Side-chain choices for a minibinder against a plant GRAM domain protein

A surface rich in serine and threonine poses an awkward problem for a binder. Its hydroxyl groups and exposed backbone already hydrogen-bond with water, so whatever covers them must repay the cost of displacing it. This site, on a GRAM domain-containing protein from flowering plants (Mesangiospermae), spreads such groups across strands and loops, alongside a tryptophan, a tyrosine and a few charged side chains.

Target sequence: MAEGGYEKVFQNTFENAPEEKLLKYYGCYLSTSAGPVAGVLYLSTAKVAFCSDDPLSYKVPESEEVRMSYYKVVITLQQLKAVNASTSKTNSVEKYIQIISVDNHEFWFMGFVYYDSAVKNLQGVLQARQS

Starting minibinder, 63 residues long: QRIASFFVFPLELQEDGKTYNVLLVRYRYVGETVDNVYKFKFKTAEELDKAEKEVRKYLRENQ

All structures and binding effects described here were predicted by computation, and none was measured experimentally.

In the starting model, the binder's first strand paired with the target backbone between Ala85 and Lys89, while binder Leu11, Leu13 and Leu24 gathered around target Trp108. Binder Ser5, Arg26 and Asp35 met a second patch, running from target Ser31 to Ser33. Each variant was made from the best design so far and compared with it.

Binding-wise, the E12Q variant was predicted to be impaired. Binder Glu12, in the first strand, had hydrogen-bonded through its backbone to target Ser86 and Thr87 and formed a salt bridge with target Lys89. Glutamine has nearly the same shape without the charge, so the lost attraction may have mattered in this particular background. The variant could not be placed reliably on the target, however, leaving the cause uncertain. The starting design was retained.

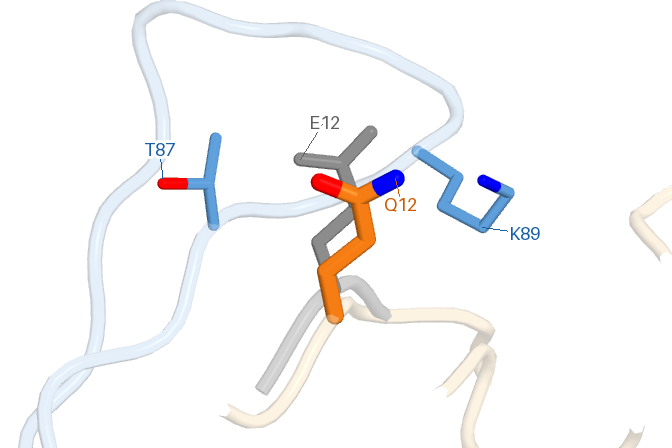
E12Q laid onto the earlier design's pose near target Thr87 and Lys89, with the old side chain gray, the new one orange and target residues blue. These views use one predicted model apiece and draw its polar contacts as dashes; the description keeps to bonds found in a majority of the models.

When D35Y was introduced, the modelled complex with the target was weaker. Asp35, in a binder loop, had rested against target Ser33 and hydrogen-bonded to both its side chain and its backbone. A bulky aromatic ring may have been hard to accommodate there, but no dependable arrangement of the complex emerged to show this. The swap was dropped.

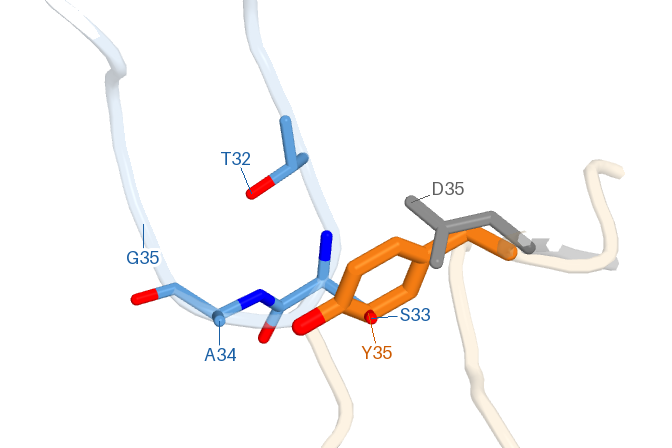
D35Y laid onto the earlier design's pose, with target Thr32, Ser33, Ala34 and Gly35.

Owing to R26I, the predicted complex strengthened greatly. Arg26, in the binder's second strand, had lain across target Ser31, Thr32 and Ser33 and hydrogen-bonded to the Ser31 backbone. Isoleucine covered the same residues without that bond. Elsewhere, binder Phe9 settled against target Ser88 and Tyr96, and binder Pro10 against target Lys89, while binder Ser5 lost its bond to the target Ser33 backbone and binder Phe7 left target Gly35. Isoleucine favors strands and is less flexible and cheaper to bury than arginine, which plausibly helped the whole sheet seat itself. This became the best design so far.

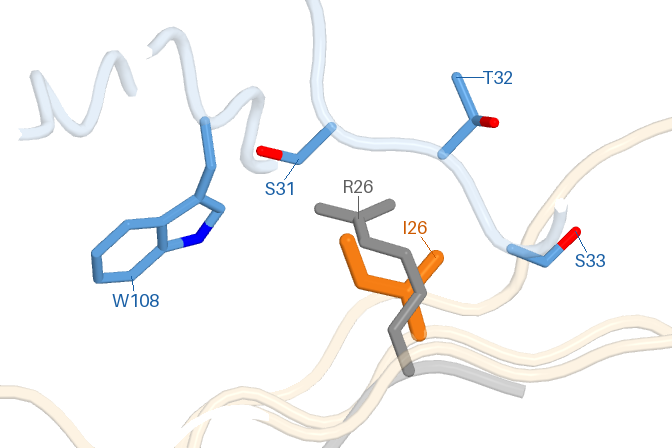
R26I with target Ser31, Thr32, Ser33 and Trp108.

In computed binding, the F9D variant was improved. The ring of binder Phe9, in the first strand, had leaned on target Ser88 and Tyr96. Aspartate instead hydrogen-bonded to both and to target Thr90. Binder Ser5 also gained contact with target Ala34, while binder Pro10 lost contact with Thr90. A carboxylate is a good acceptor for clustered hydroxyl groups, and that benefit apparently outweighed the nearby negative charge of target Glu94. F9D was carried forward with R26I.

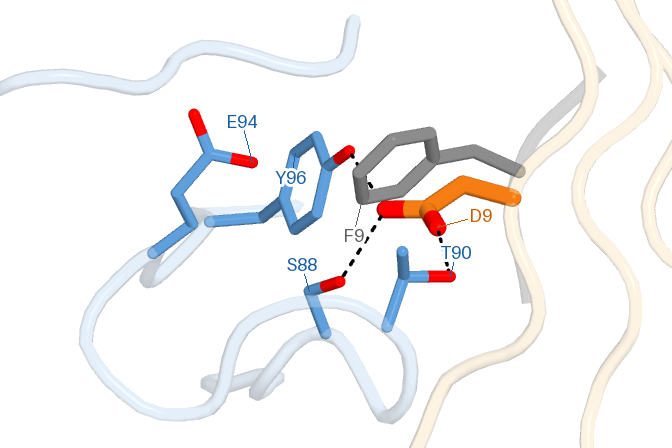
F9D with target Ser88, Thr90, Glu94 and Tyr96.

With S5H introduced, the predicted complex was about as tight as before. Binder Ser5, early in the first strand, had touched target Ser33 and Ala34 and hydrogen-bonded to Ser33. Histidine stayed against both residues but gave up the bond, suggesting that this bond contributed little overall. Serine was kept.

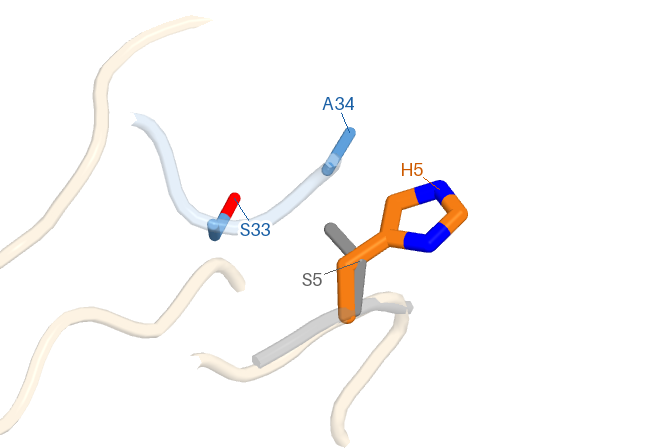
S5H with target Ser33 and Ala34.

After E12F/Q14E, the modelled complex held about as well as before. Both first-strand positions preserved their backbone hydrogen bonds, Phe12 to target Ser86 and Thr87, and Glu14 to target Ala85. Phenylalanine still lay against target Lys89, although the salt bridge disappeared, as did the bond from binder Asn21 to that lysine. Backbone pairing can survive a change of side chain, which may explain the tolerance, though the swaps could also have offset each other. Neither was kept.

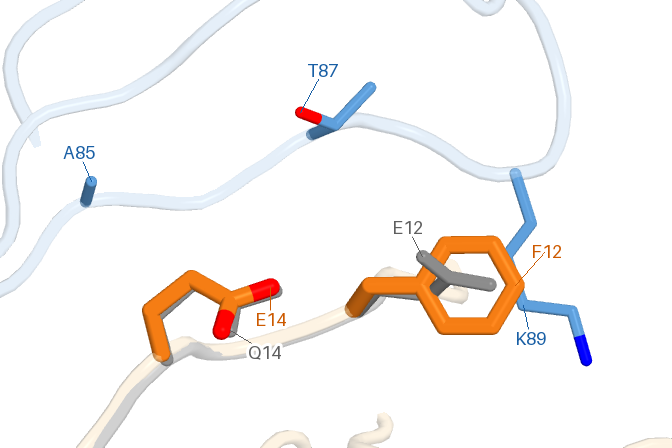
E12F/Q14E with target Ala85, Thr87 and Lys89.

Predicted binding was impaired in the F6L/I26S variant. In the binder's first strand, Leu6 made the same backbone hydrogen bond to target Ser33 as phenylalanine had. Binder Ser26, however, reached only Ser33, whereas isoleucine had also covered target Ser31 and Thr32. The lost packing seems the likelier cause, although neither swap was examined alone. The design kept Phe6 and Ile26.

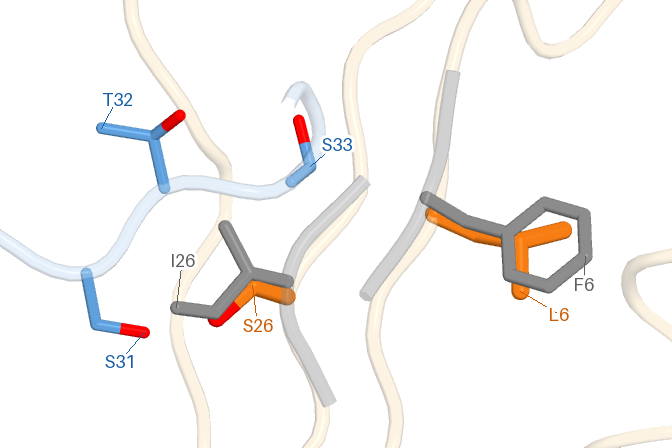
F6L/I26S with target Ser31, Thr32 and Ser33.

When E12S/K39S was introduced, the complex was predicted to be tighter. Binder Ser12 kept the backbone bonds to target Ser86 and Thr87 but lost both the packing and the salt bridge with target Lys89. In the binder's third strand, Lys39 had lain against target Glu106 and Trp108, forming a salt bridge with the glutamate. Ser39 instead hydrogen-bonded to target Gln98 and Glu106, and its backbone also bonded to Glu106. Binder Leu13 gained contact with target Asn84, while binder Leu11 and Gln14 lost some packing along the paired strand.

Long charged side chains pay to shed water and hold still, so a short hydroxyl may have been the more economical partner. The gain cannot be assigned to either swap alone, and both joined the best design so far.

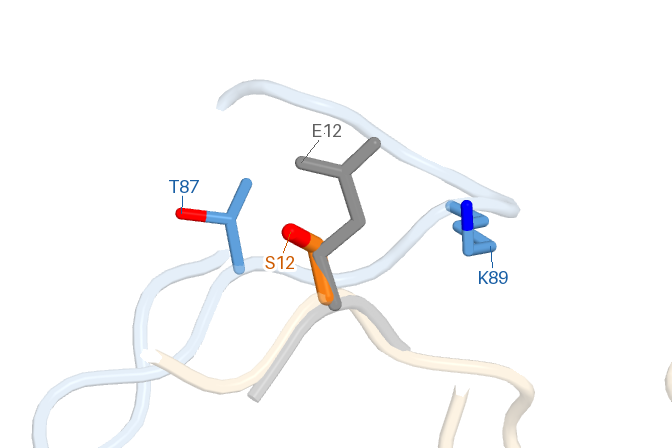
E12S with target Thr87 and Lys89.

Binding-wise, the Y38R variant was essentially unchanged in the prediction. Binder Tyr38, in the third strand, only grazed target Glu106, and arginine did no more, forming no salt bridge despite its opposite charge. The bond from binder Ser39 to target Gln98 was lost without evident cost. The swap was not adopted.

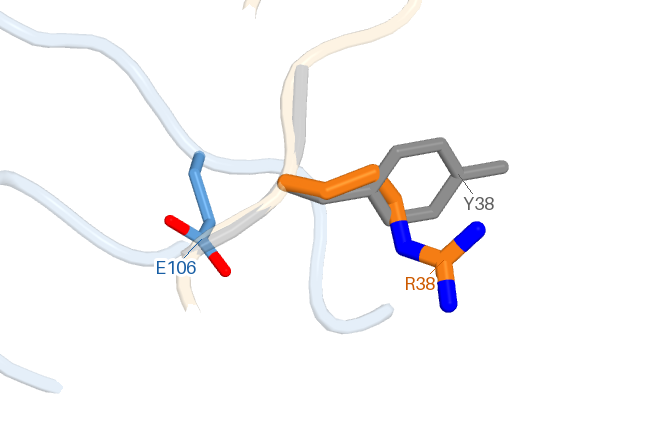
Y38R with target Glu106.

With S5D in place, the computed complex was no different in strength. Aspartate at binder position 5 stayed against target Ser33 and Ala34 and lost the hydrogen bond to Ser33, just as histidine had. A negative charge here thus seemed acceptable but unrewarded, and Ser5 remained.

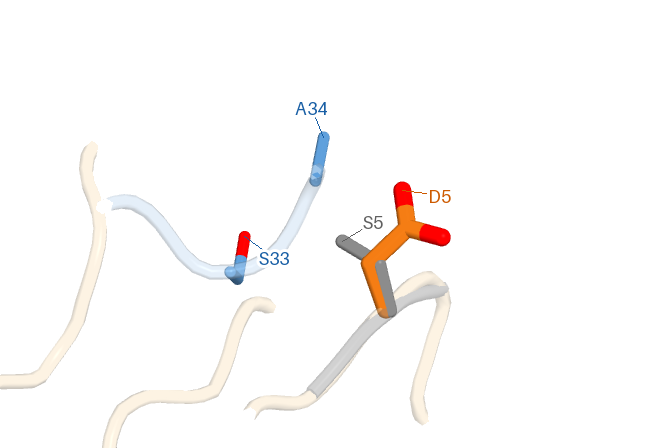
S5D with target Ser33 and Ala34.

Following D35I, the predicted complex stayed about as stable as before. Isoleucine in this binder loop kept contact with target Thr32 but lost aspartate's packing and hydrogen bonds with target Ser33. Binder Phe7 came against Ser33, perhaps compensating, while binder Ser5 left target Ala34. Those hydrogen bonds therefore looked dispensable, and the earlier setback with tyrosine may have reflected its bulk or the different background. Asp35 was retained.

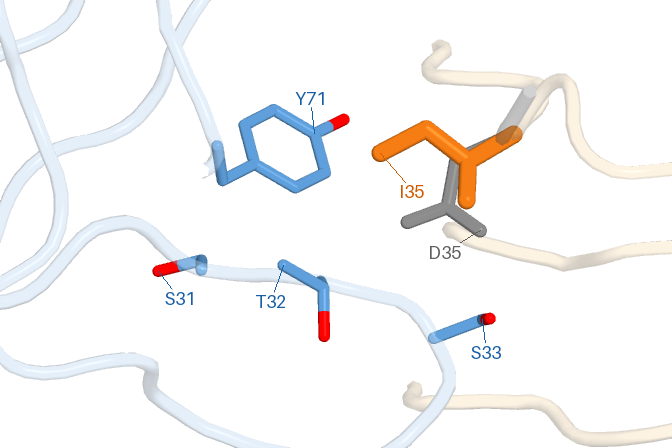
D35I with target Ser31, Thr32, Ser33 and Tyr71.

The V37T variant was about unchanged in expected binding. Binder Val37, in the third strand, rested on target Glu106, and the similarly branched threonine did the same. Its hydroxyl gained no hydrogen bond to the target, consistent with a neutral exchange of like shapes. Valine stayed.

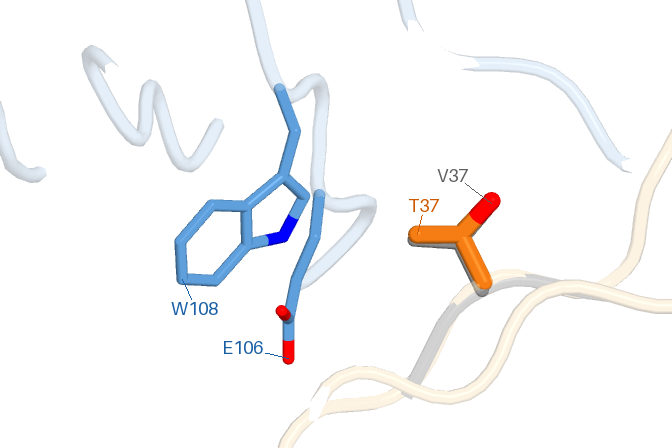
V37T with target Glu106 and Trp108.

When S5E/R28E was introduced, the predicted complex was far weaker. Binder Ser5 had contacted target Ser33 and Ala34, whereas Arg28, in the binder's second strand, only brushed Ser33 by this stage. The variant had no trustworthy placement, and those modest contacts do not explain so large a loss. Added negative charges near binder Asp35 might have repelled one another and disturbed this end of the interface. The tolerance of S5D casts suspicion on R28E or the combination, without settling the matter. Both swaps were discarded.

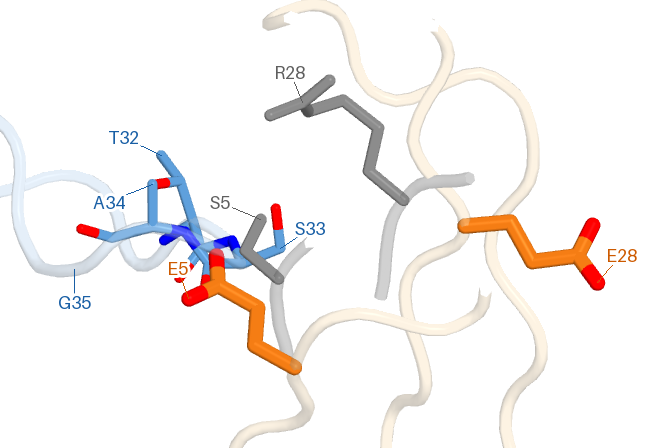
S5E/R28E laid onto the earlier design's pose, with target Thr32, Ser33, Ala34 and Gly35.

With S5L/F6Y, the modelled complex kept roughly its former strength. Binder Leu5 touched target Ser33 and Ala34 without serine's hydrogen bond, and binder Tyr6 lost the backbone bond to Ser33, scarcely reaching it. Meanwhile, binder Arg28 bonded to Ser33, and binder Leu11 and Ser39 gained contact with target Thr87 and Trp108, respectively. Gains and losses may have balanced, and the pair was not carried forward.

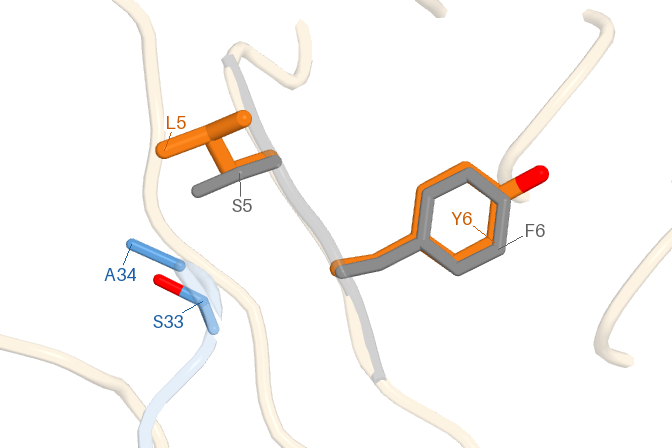
S5L/F6Y with target Ser33 and Ala34.

Binding by the I26Y variant was computed to be impaired. Binder Tyr26 still covered target Ser31, Thr32 and Ser33, and it added a hydrogen bond to Ser31 and contact with target Trp108. However, the backbone bond between binder Phe6 and target Ser33 was lost. Since the preceding variant had tolerated that loss, it may have been a symptom of a ring too large to fit comfortably. Extra contacts need not mean a better fit, and Ile26 was kept.

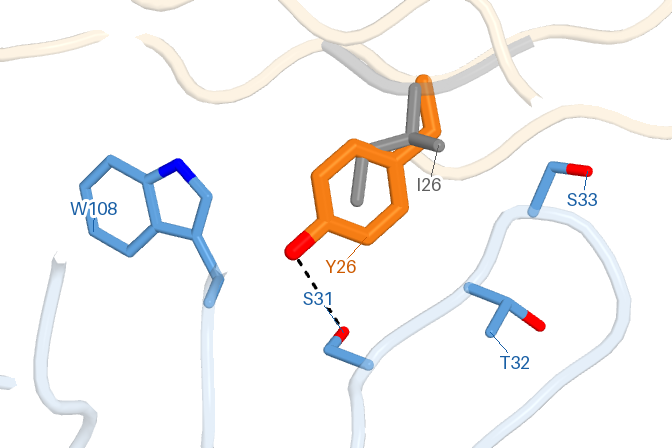
I26Y with target Ser31, Thr32, Ser33 and Trp108.

When L11T was introduced, predicted binding was much the same. Binder Leu11, in the first strand, had nestled against target Ser88, Tyr96 and Trp108. The shorter threonine no longer reached the tryptophan but hydrogen-bonded to target Ser86. Binder Val22 picked up contact with Trp108 and binder Leu13 with Ser86, so neighbors may have helped make up the difference. Leucine remained.

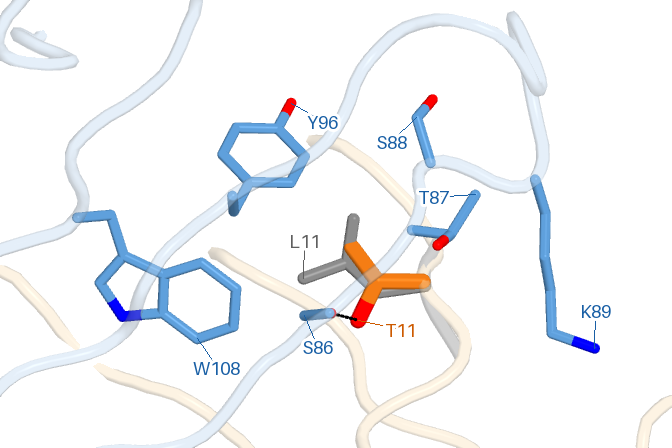
L11T with target Ser86, Thr87, Ser88, Lys89, Tyr96 and Trp108.

After L48E, the computed complex held much as before. Leu48, in the binder's helix, had touched target Lys89, and glutamate preserved that contact while adding a salt bridge. Water competes strongly for charged groups, which may be why the new pairing brought no clear benefit. The swap was left out.

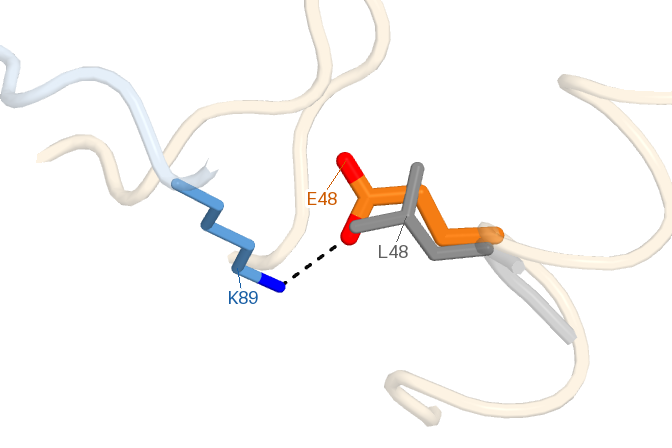
L48E with target Lys89.

The best design overall carried F9D/E12S/R26I/K39S. It was predicted to bind far better than the starting design, and its interface was modelled with confidence.

Final sequence: QRIASFFVDPLSLQEDGKTYNVLLVIYRYVGETVDNVYSFKFKTAEELDKAEKEVRKYLRENQ

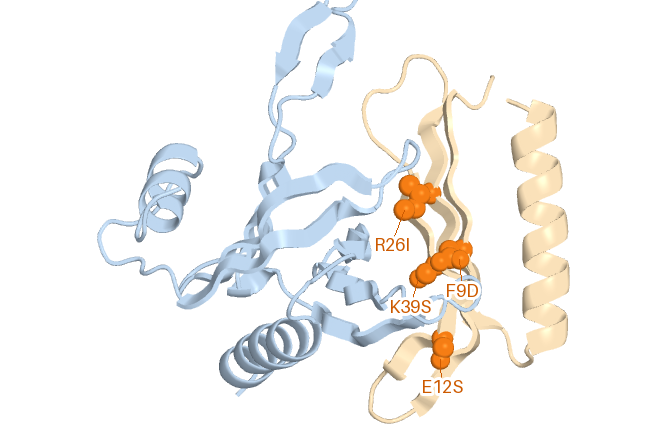
The whole final complex, with the target pale blue, the binder pale orange and the side chains changed by F9D/E12S/R26I/K39S as orange spheres.

For this target, the predictions favored a binder whose first strand paired through the backbone of positions 10, 12 and 14 with target Lys89, Thr87 and Ala85, supported by nonpolar side chains such as binder Leu11, Leu13 and Leu24 around target Trp108. The clearest preference was at binder position 26, where a medium-sized, branched hydrophobic residue suited target Ser31 to Ser33. Binder position 9 did better with a small carboxylate facing the hydroxyls of target Ser88, Thr90 and Tyr96. Serines at binder positions 12 and 39 were favored as a pair, the latter bonding to target Gln98 and Glu106.

Binder positions 5, 11, 37, 38 and 48 accepted the single swaps tried without gain, and salt bridges were an unreliable guide to predicted affinity. The predictions argued against arginine, tyrosine and probably serine at binder position 26, against glutamates at 5 and 28 together, and, at least in the starting background, against Gln12 and Tyr35. They favored preserving the strand pairing, sizing hydrophobic side chains to their patch, and meeting the target's polar groups with short hydrogen-bonding partners.